# Editing a minibinder against ribonuclease VapC

The target is the bacterial ribonuclease VapC.

Target sequence: MPLYMLDTDTCAFVMRGPSENLRGKLLATPIDEQAISVITLAELLFGIKLSSQAKRNRPALDAFVKHLTVMEWPEEAAEHYAEIRAHLHKSGQMIGANDLLIASHARCVGAVVVTNNEREFRRVPALKVENWL

Starting binder sequence: NSRLVLEAVLFYWRKERAVEIEIAASGSDSEETKEAKAELEAAFAELEEAIEEEEEEEEEEERRRRRRRRRR

The predicted pose of the binder on its target:
Amino acid sequence: MPLYMLDTDTCAFVMRGPSENLRGKLLATPIDEQAISVITLAELLFGIKLSSQAKRNRPALDAFVKHLTVMEWPEEAAEHYAEIRAHLHKSGQMIGANDLLIASHARCVGAVVVTNNEREFRRVPALKVENWL
Amino acid sequence: NSRLVLEAVLFYWRKERAVEIEIAASGSDSEETKEAKAELEAAFAELEEAIEEEEEEEEEEERRRRRRRRRR
């Protein structure tokens, strides 16, 4: 069964009021098939630190991620990171630093990246990409 | 763990969005914005309740595991 790794922007769309399609996908997909990288968690926590609504948004985020798998970045992803980074460097198609870590993580574990930045993530060779917006 | 908590979180964030939309449409002090904020407060209270219920269920399950692993 596929594992879906939600990228940071998808999670941000969830936290800012999900569209009907995004809500439907979250509820229809078994919770044990949904994951985020610890890199995404770090970015979401940073966003809460900057938010004027941190008191409410932190418990809501905690509740949301409790039902997902938060995955540590595995040592094995280092080889994927190096290959992807070299490829993107040589082709002049570099993506954001944290997106590179997330893409490396997802490819390493065979997950489908769920993102609305399809153009950037599809630059990564052999990465499965979906958009739930 | 509970689908109810996920639904409550998604509903709460939709209500947060609804407040943002209303502020943009009618200003932060309009009666419409005040009502949207009241709905957001109710949604957050429901989320807190759902979280508390999940924690109580987890504590009860932990007690059952301890009793099953215990002696006698």

Every structure and outcome here comes from computed predictions, and no affinity has been measured.

## Helix 1 and its N-terminal end

The first mutant changes binder Phe11 to Thr, and predicted affinity increases. Neither side chain keeps a steady contact with VapC from this position in helix 1, so the contacts do not explain the gain. Thr11 is carried forward in the running best.

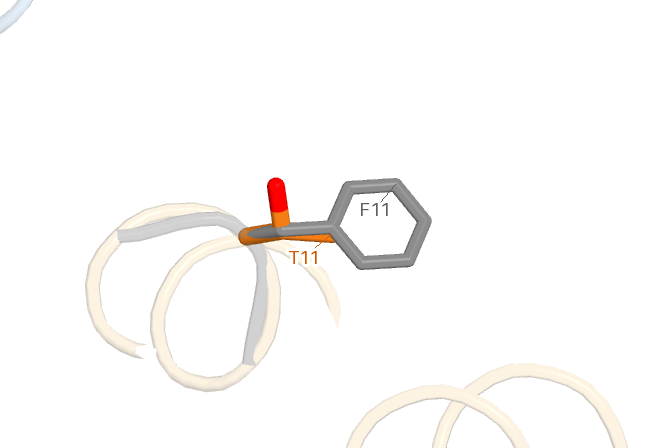
Binder Phe11 to Thr, with the old side chain gray and the new one orange; target residues, blue in close-ups, are too distant to be drawn here. In every panel, a dashed line is a polar contact in that particular model; the discussion ignores those that don't recur across predictions.

Changing binder Leu10 to Trp and Glu58 to Arg makes the modelled interaction weaker. Leu10 lies against target Pro18, Leu26 and Leu27. The indole gives up Leu26, reaches target Arg23 and Val14, and hydrogen-bonds to the Val14 backbone, while binder Arg3 and Leu6 lose contacts with target Leu27. On helix 2, Arg58 replaces a salt bridge to target Lys66 with a like charge. Either crowding or repulsion could be responsible, and both edits are dropped.

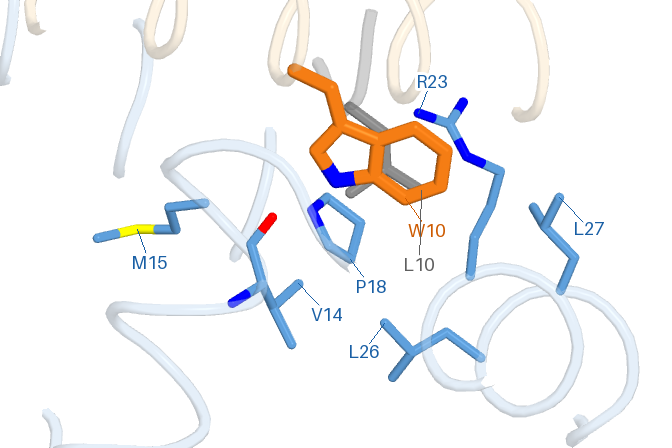
Binder Leu10 to Trp among target Val14, Pro18, Arg23, Leu26 and Leu27.

Binder Ser2 to Thr is predicted to be neutral. Serine rests against target His67, and threonine, with its extra methyl, also reaches target Ile31. That added contact at the tip of helix 1 seems to be worth little, and the running best keeps Ser2.

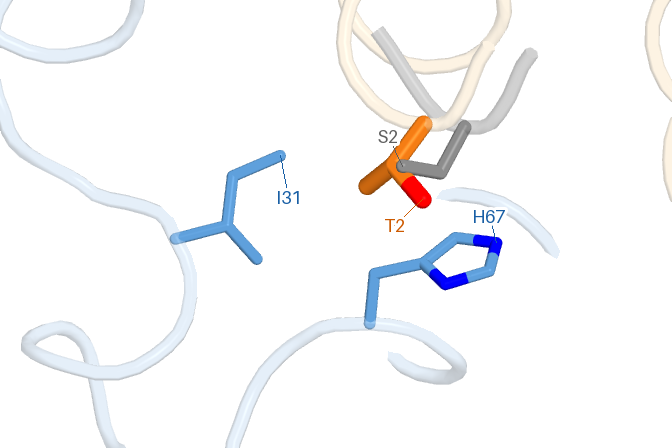
Binder Ser2 to Thr beside target Ile31 and His67.

## Helix 2 opposite target Arg56

With binder Phe44 changed to Leu, predicted affinity decreases sharply. The phenyl ring lies against target Arg56, whereas leucine makes no lasting contact with VapC. Binder Tyr12 picks up contact with Arg56, evidently without compensating. An aromatic face is a good partner for arginine's flat, charged guanidinium group, which may be why hydrophobicity alone is insufficient here. Phe44 stays.

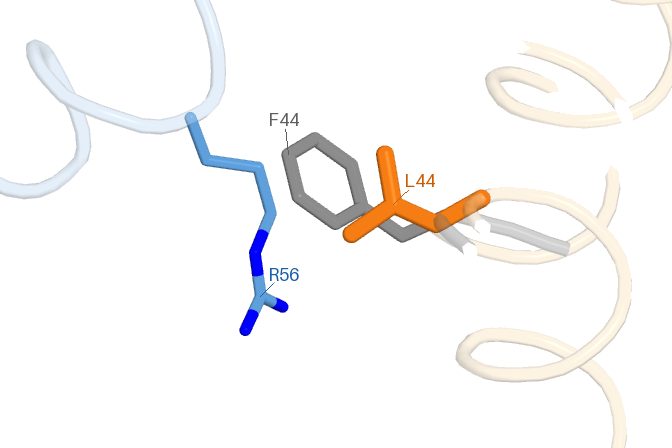
Binder Phe44 to Leu beside target Arg56.

The next mutant combines binder Ser2 to Ile, Glu16 to Leu and Phe44 to Ile, and is predicted to be strongly deleterious. Ile2 adds target Ile31 to the His67 contact, as the neutral threonine did, and binder position 16 only grazes VapC before and after. Ile44, like leucine, loses target Arg56. The missing ring is the likeliest cause, although this mutant does not isolate it. None of the edits is kept.

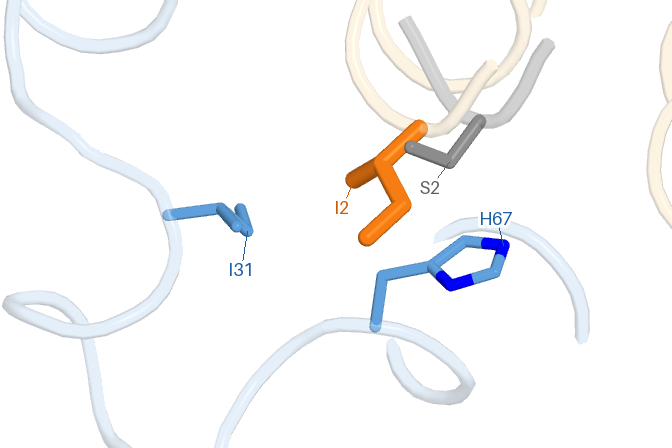
Binder Ser2 to Ile with target Ile31 and His67.

## The charged edges near target Arg23 and Lys66

Binder Arg14 to Ile is predicted to be tolerated, with little change either way. Arginine contacts target Gly17, Pro18 and Arg23, and its electrostatics are mixed: it forms a salt bridge with target Glu20 but sits near the positive charge of Arg23. Isoleucine touches only Pro18. Losing an attraction and a repulsion together may roughly cancel, and the running best is unchanged.

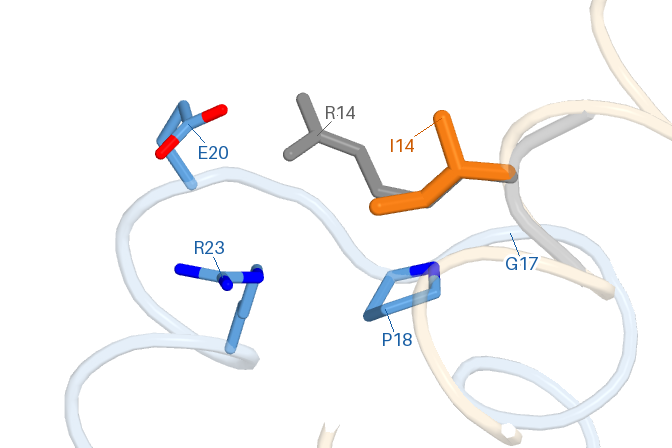
Binder Arg14 to Ile near target Gly17, Pro18, Glu20 and Arg23.

Binder Glu41 to Ser together with Glu54 to Pro is predicted to be deleterious. Ser41 holds target Arg56 by a hydrogen bond in place of a salt bridge. Pro54 loses both the salt bridge to target Lys66 and the hydrogen bond to target His67, and binder Glu58 also lets go of Lys66. The lost charge pairs could explain the result, and proline may distort helix 2 as well. Both glutamates remain.

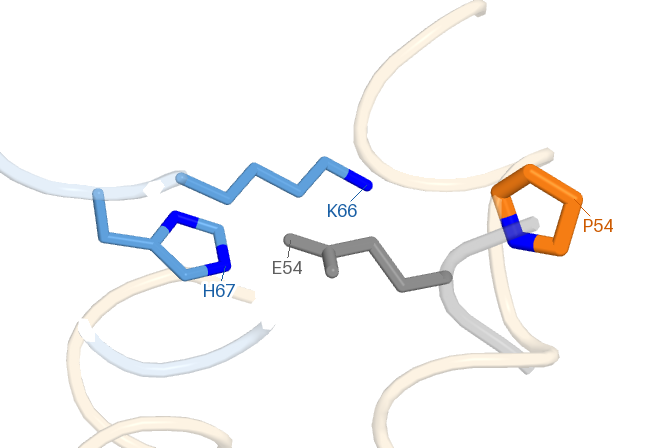
Binder Glu54 to Pro opposite target Lys66 and His67.

When binder Arg14 goes to Glu, Leu40 to Asn and Glu54 to Asp, the modelled interaction gets stronger. Glu14 gives up the pairing with target Glu20 but stays against Pro18 and turns the repulsion with target Arg23 into a salt bridge. Asp54 preserves the polar bonds to target Lys66 and His67, while binder position 40 only brushes target Arg56 in either form. The charge reversal is a plausible explanation, but its share cannot be separated from the others. All three edits enter the running best.

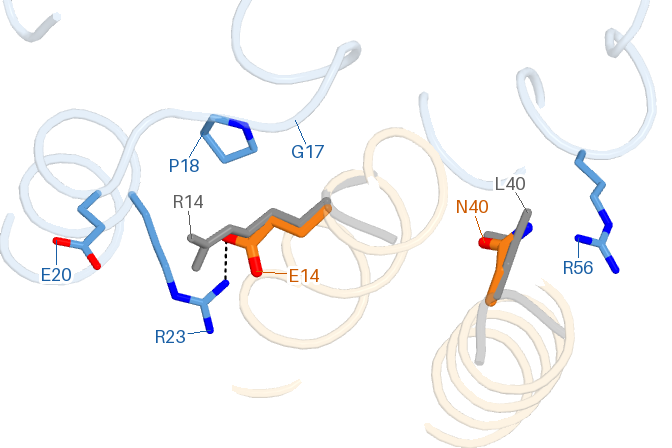
Binder Arg14 to Glu and Leu40 to Asn, with target Pro18, Glu20, Arg23 and Arg56.

## The hydrophobic middle of the interface

A mutant carrying binder Arg3 to Ser, Leu10 to Arg and Glu41 to Leu is predicted to be severely damaging. It has no reliably modelled binding position, so only the old contacts can guide us. Arg3 hydrogen-bonds to the backbone of target Leu27, Leu10 sits against target Arg23, Leu26 and Leu27, and Glu41 pairs with target Arg56. A positive charge among those leucines and beside Arg23 looks unfavorable, though any of the edits could contribute. All are discarded.

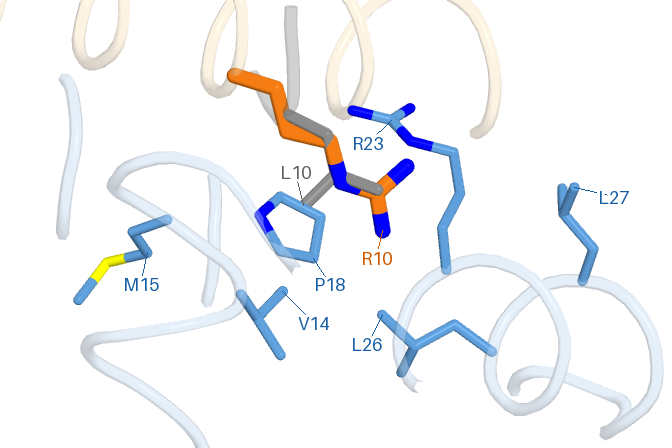
Binder Leu10 to Arg among target Pro18, Arg23, Leu26 and Leu27.

Changing binder Leu47 to Glu and Glu55 to Arg greatly decreases predicted affinity. Again the binder cannot be placed with confidence. In the running best, Leu47 covers target Ala60, a nonpolar surface that offers a carboxylate no partner. Glu55 only skims target Lys66, but arginine there could bring like charges together. Both explanations are inferences, and neither edit is retained.

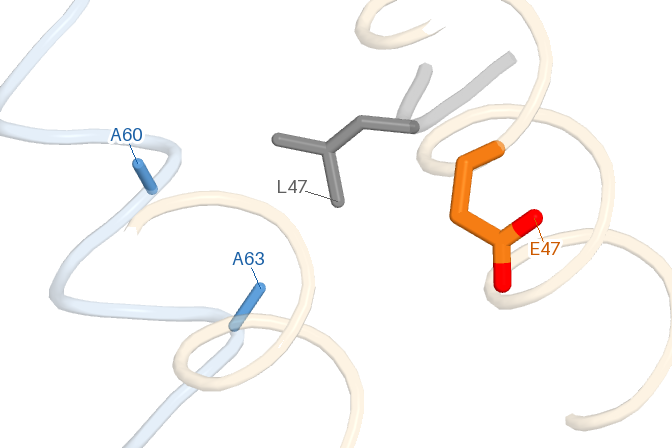
Binder Leu47 to Glu, laid onto the earlier design's pose, with target Ala60 and Ala63.

Binder Leu10 to Gln, on its own, makes the modelled interaction much weaker. No dependable arrangement of the complex emerges, and this time a single edit is responsible. Glutamine is not far from leucine in size, but it would bring a polar amide against target Leu26 and Leu27. This suggests that the patch needs a nonpolar partner, in keeping with the Arg10 mutant, while the Trp10 mutant hints that shape matters too. Leu10 stays.

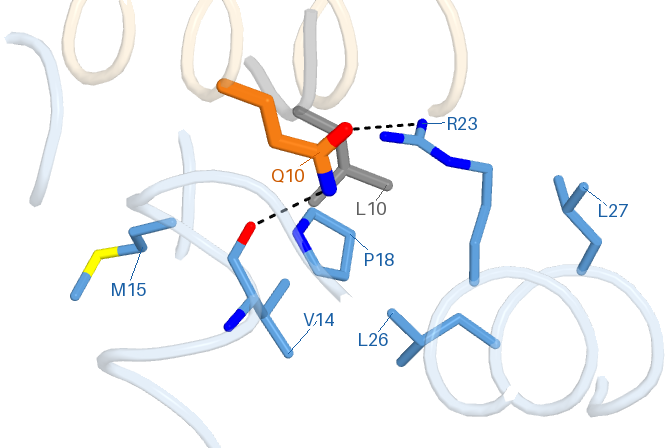
Binder Leu10 to Gln with target Pro18, Arg23, Leu26 and Leu27.

For binder Tyr12 to Gln, predicted affinity decreases steeply. Tyrosine lies against target Arg56 and Ala60, whereas glutamine scarcely reaches Arg56 and loses Ala60. Binder Val9 also comes away from Ala60. As with binder Phe44, a broad aromatic ring seems to give this part of VapC a surface that a smaller, flexible chain cannot supply. The running best keeps Tyr12.

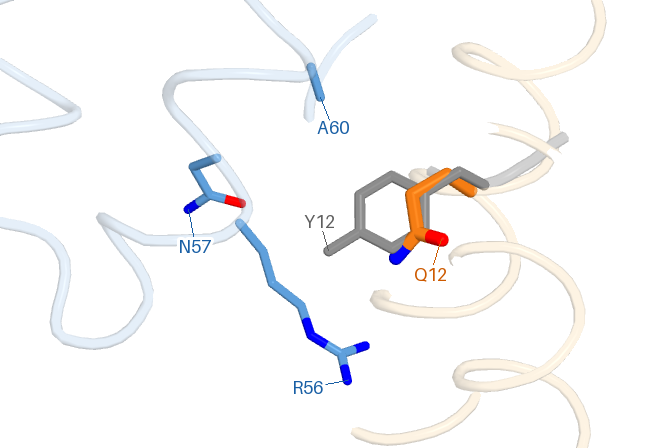
Binder Tyr12 to Gln beside target Arg56, Asn57 and Ala60.

Pairing binder Val9 to Ser with Trp13 to Phe is predicted to be damaging. Tryptophan spans target Val14, Met15, Ala60, Leu61 and Phe64, and the smaller phenyl ring keeps all of these except Phe64. Ser9 stays against target Phe64 but exchanges Ala60 for Ala63. Shrinking two neighbors on the same helical face may leave this hydrophobic site less well filled, although the cost of each is unknown. The pair is set aside.

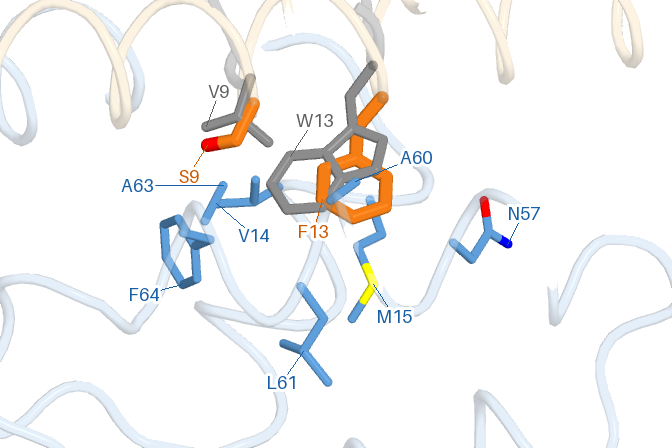
Binder Trp13 to Phe and Val9 to Ser, with target Val14, Met15, Ala60, Leu61, Ala63 and Phe64.

With binder Leu10 changed to Tyr, Tyr12 to Arg and Glu41 to Ile, the modelled interaction gets far weaker. The complex is too uncertain for new contacts to be read. The edits replace the leucine that meets target Leu26 and Leu27, remove both a ring and a salt bridge from target Arg56, and may put a positive charge beside it. Any of these could hurt, and the running best stands.

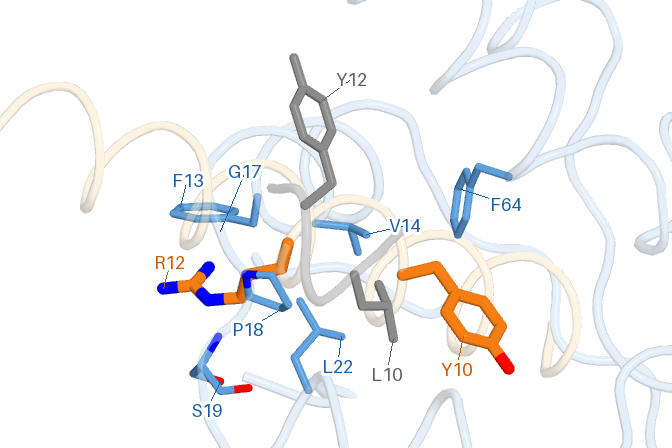
Binder Leu10 to Tyr and Tyr12 to Arg, laid onto the earlier design's pose, with target Phe13, Val14, Pro18, Leu22 and Phe64.

## Helix 1 near target Ile31

Binder Leu6 to Phe together with Val9 to Ser is predicted to be advantageous. Leucine contacts target Leu26, Leu27 and Phe64, and phenylalanine keeps these while extending to target Ile31 and Leu68. Ser9 retains target Phe64 but loses Ala60, and nearby binder Glu7 gains a salt bridge to target Arg23. Fuller packing by the ring is the natural reading, especially as Ser9 also occurred in a mutant of lower predicted affinity, but neither edit is tested alone. Both join the running best.

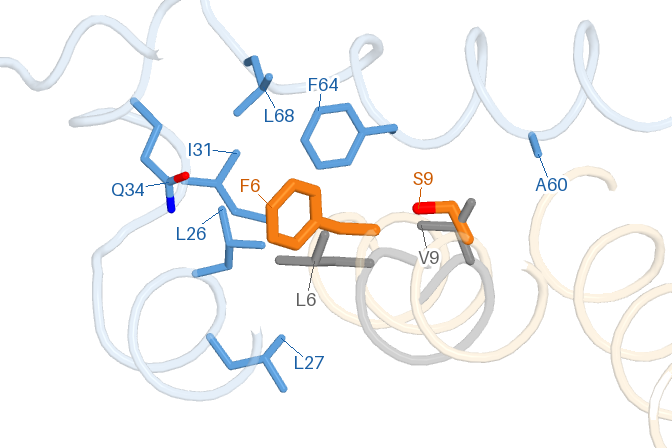
Binder Leu6 to Phe and Val9 to Ser, with target Leu26, Leu27, Ile31, Ala60, Phe64 and Leu68.

Binder Ser2 to Pro with Arg17 to Gly is predicted to be highly deleterious. Ser2 touches target His67 and Arg17 lies against target Arg16, but the mutant yields no trustworthy complex for comparison. Glycine removes the side chain and tends to destabilize helices, while proline could alter the start of helix 1. The effects cannot be told apart, and neither edit is carried forward.

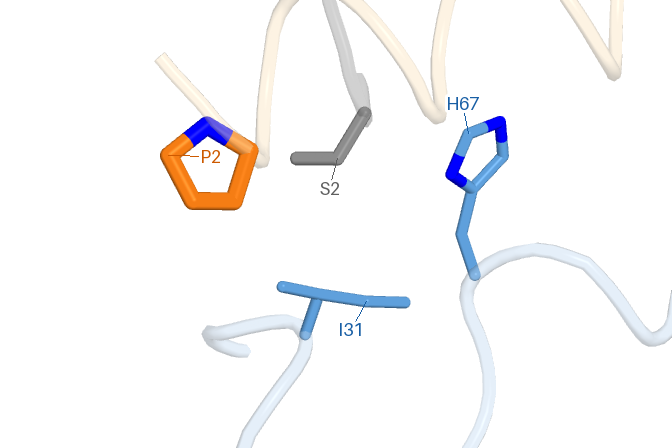
Binder Ser2 to Pro near target Ile31 and His67.

## The interface as a whole

The best design overall carries the binder edits Leu6 to Phe, Val9 to Ser, Phe11 to Thr, Arg14 to Glu, Leu40 to Asn and Glu54 to Asp. Its modelled interaction is much stronger than that of the starting design, and its interface is predicted with confidence.

Final binder sequence: NSRLVFEASLTYWEKERAVEIEIAASGSDSEETKEAKAENEAAFAELEEAIEEDEEEEEEEERRRRRRRRRR

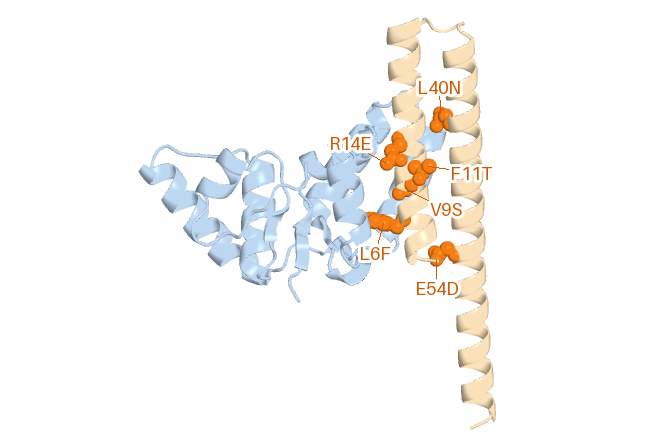
The whole final complex, with the target pale blue, the binder pale orange and the side chains that differ from the start as orange spheres.

The predictions favor a hydrophobic stripe along binder helix 1. Phe6 reaches from target Leu26 and Leu27 to Ile31 and Leu68, Leu10 meets target Leu26, Leu27 and Phe64, and Trp13 spans the site between target Val14 and Phe64. The case for leucine at position 10 rests on a single edit, while the preference for large rings at 6 and 13 is inferred from combined ones. Around target Arg56, the predictions favor aromatic side chains at binder positions 12 and 44, each supported by a single edit.

At the edges, they favor acidic binder residues facing VapC's basic ones: Glu7 and Glu14 at target Arg23, Glu41 at target Arg56, and Asp54 and Glu58 at target Lys66, although no one salt bridge among these is tested alone. The clearest things to avoid are a polar residue at binder position 10 and the loss of either ring beside target Arg56. With less certainty, the predictions also disfavor a charge at binder position 47, positive residues facing target Lys66, and proline or glycine at contact positions in the helices.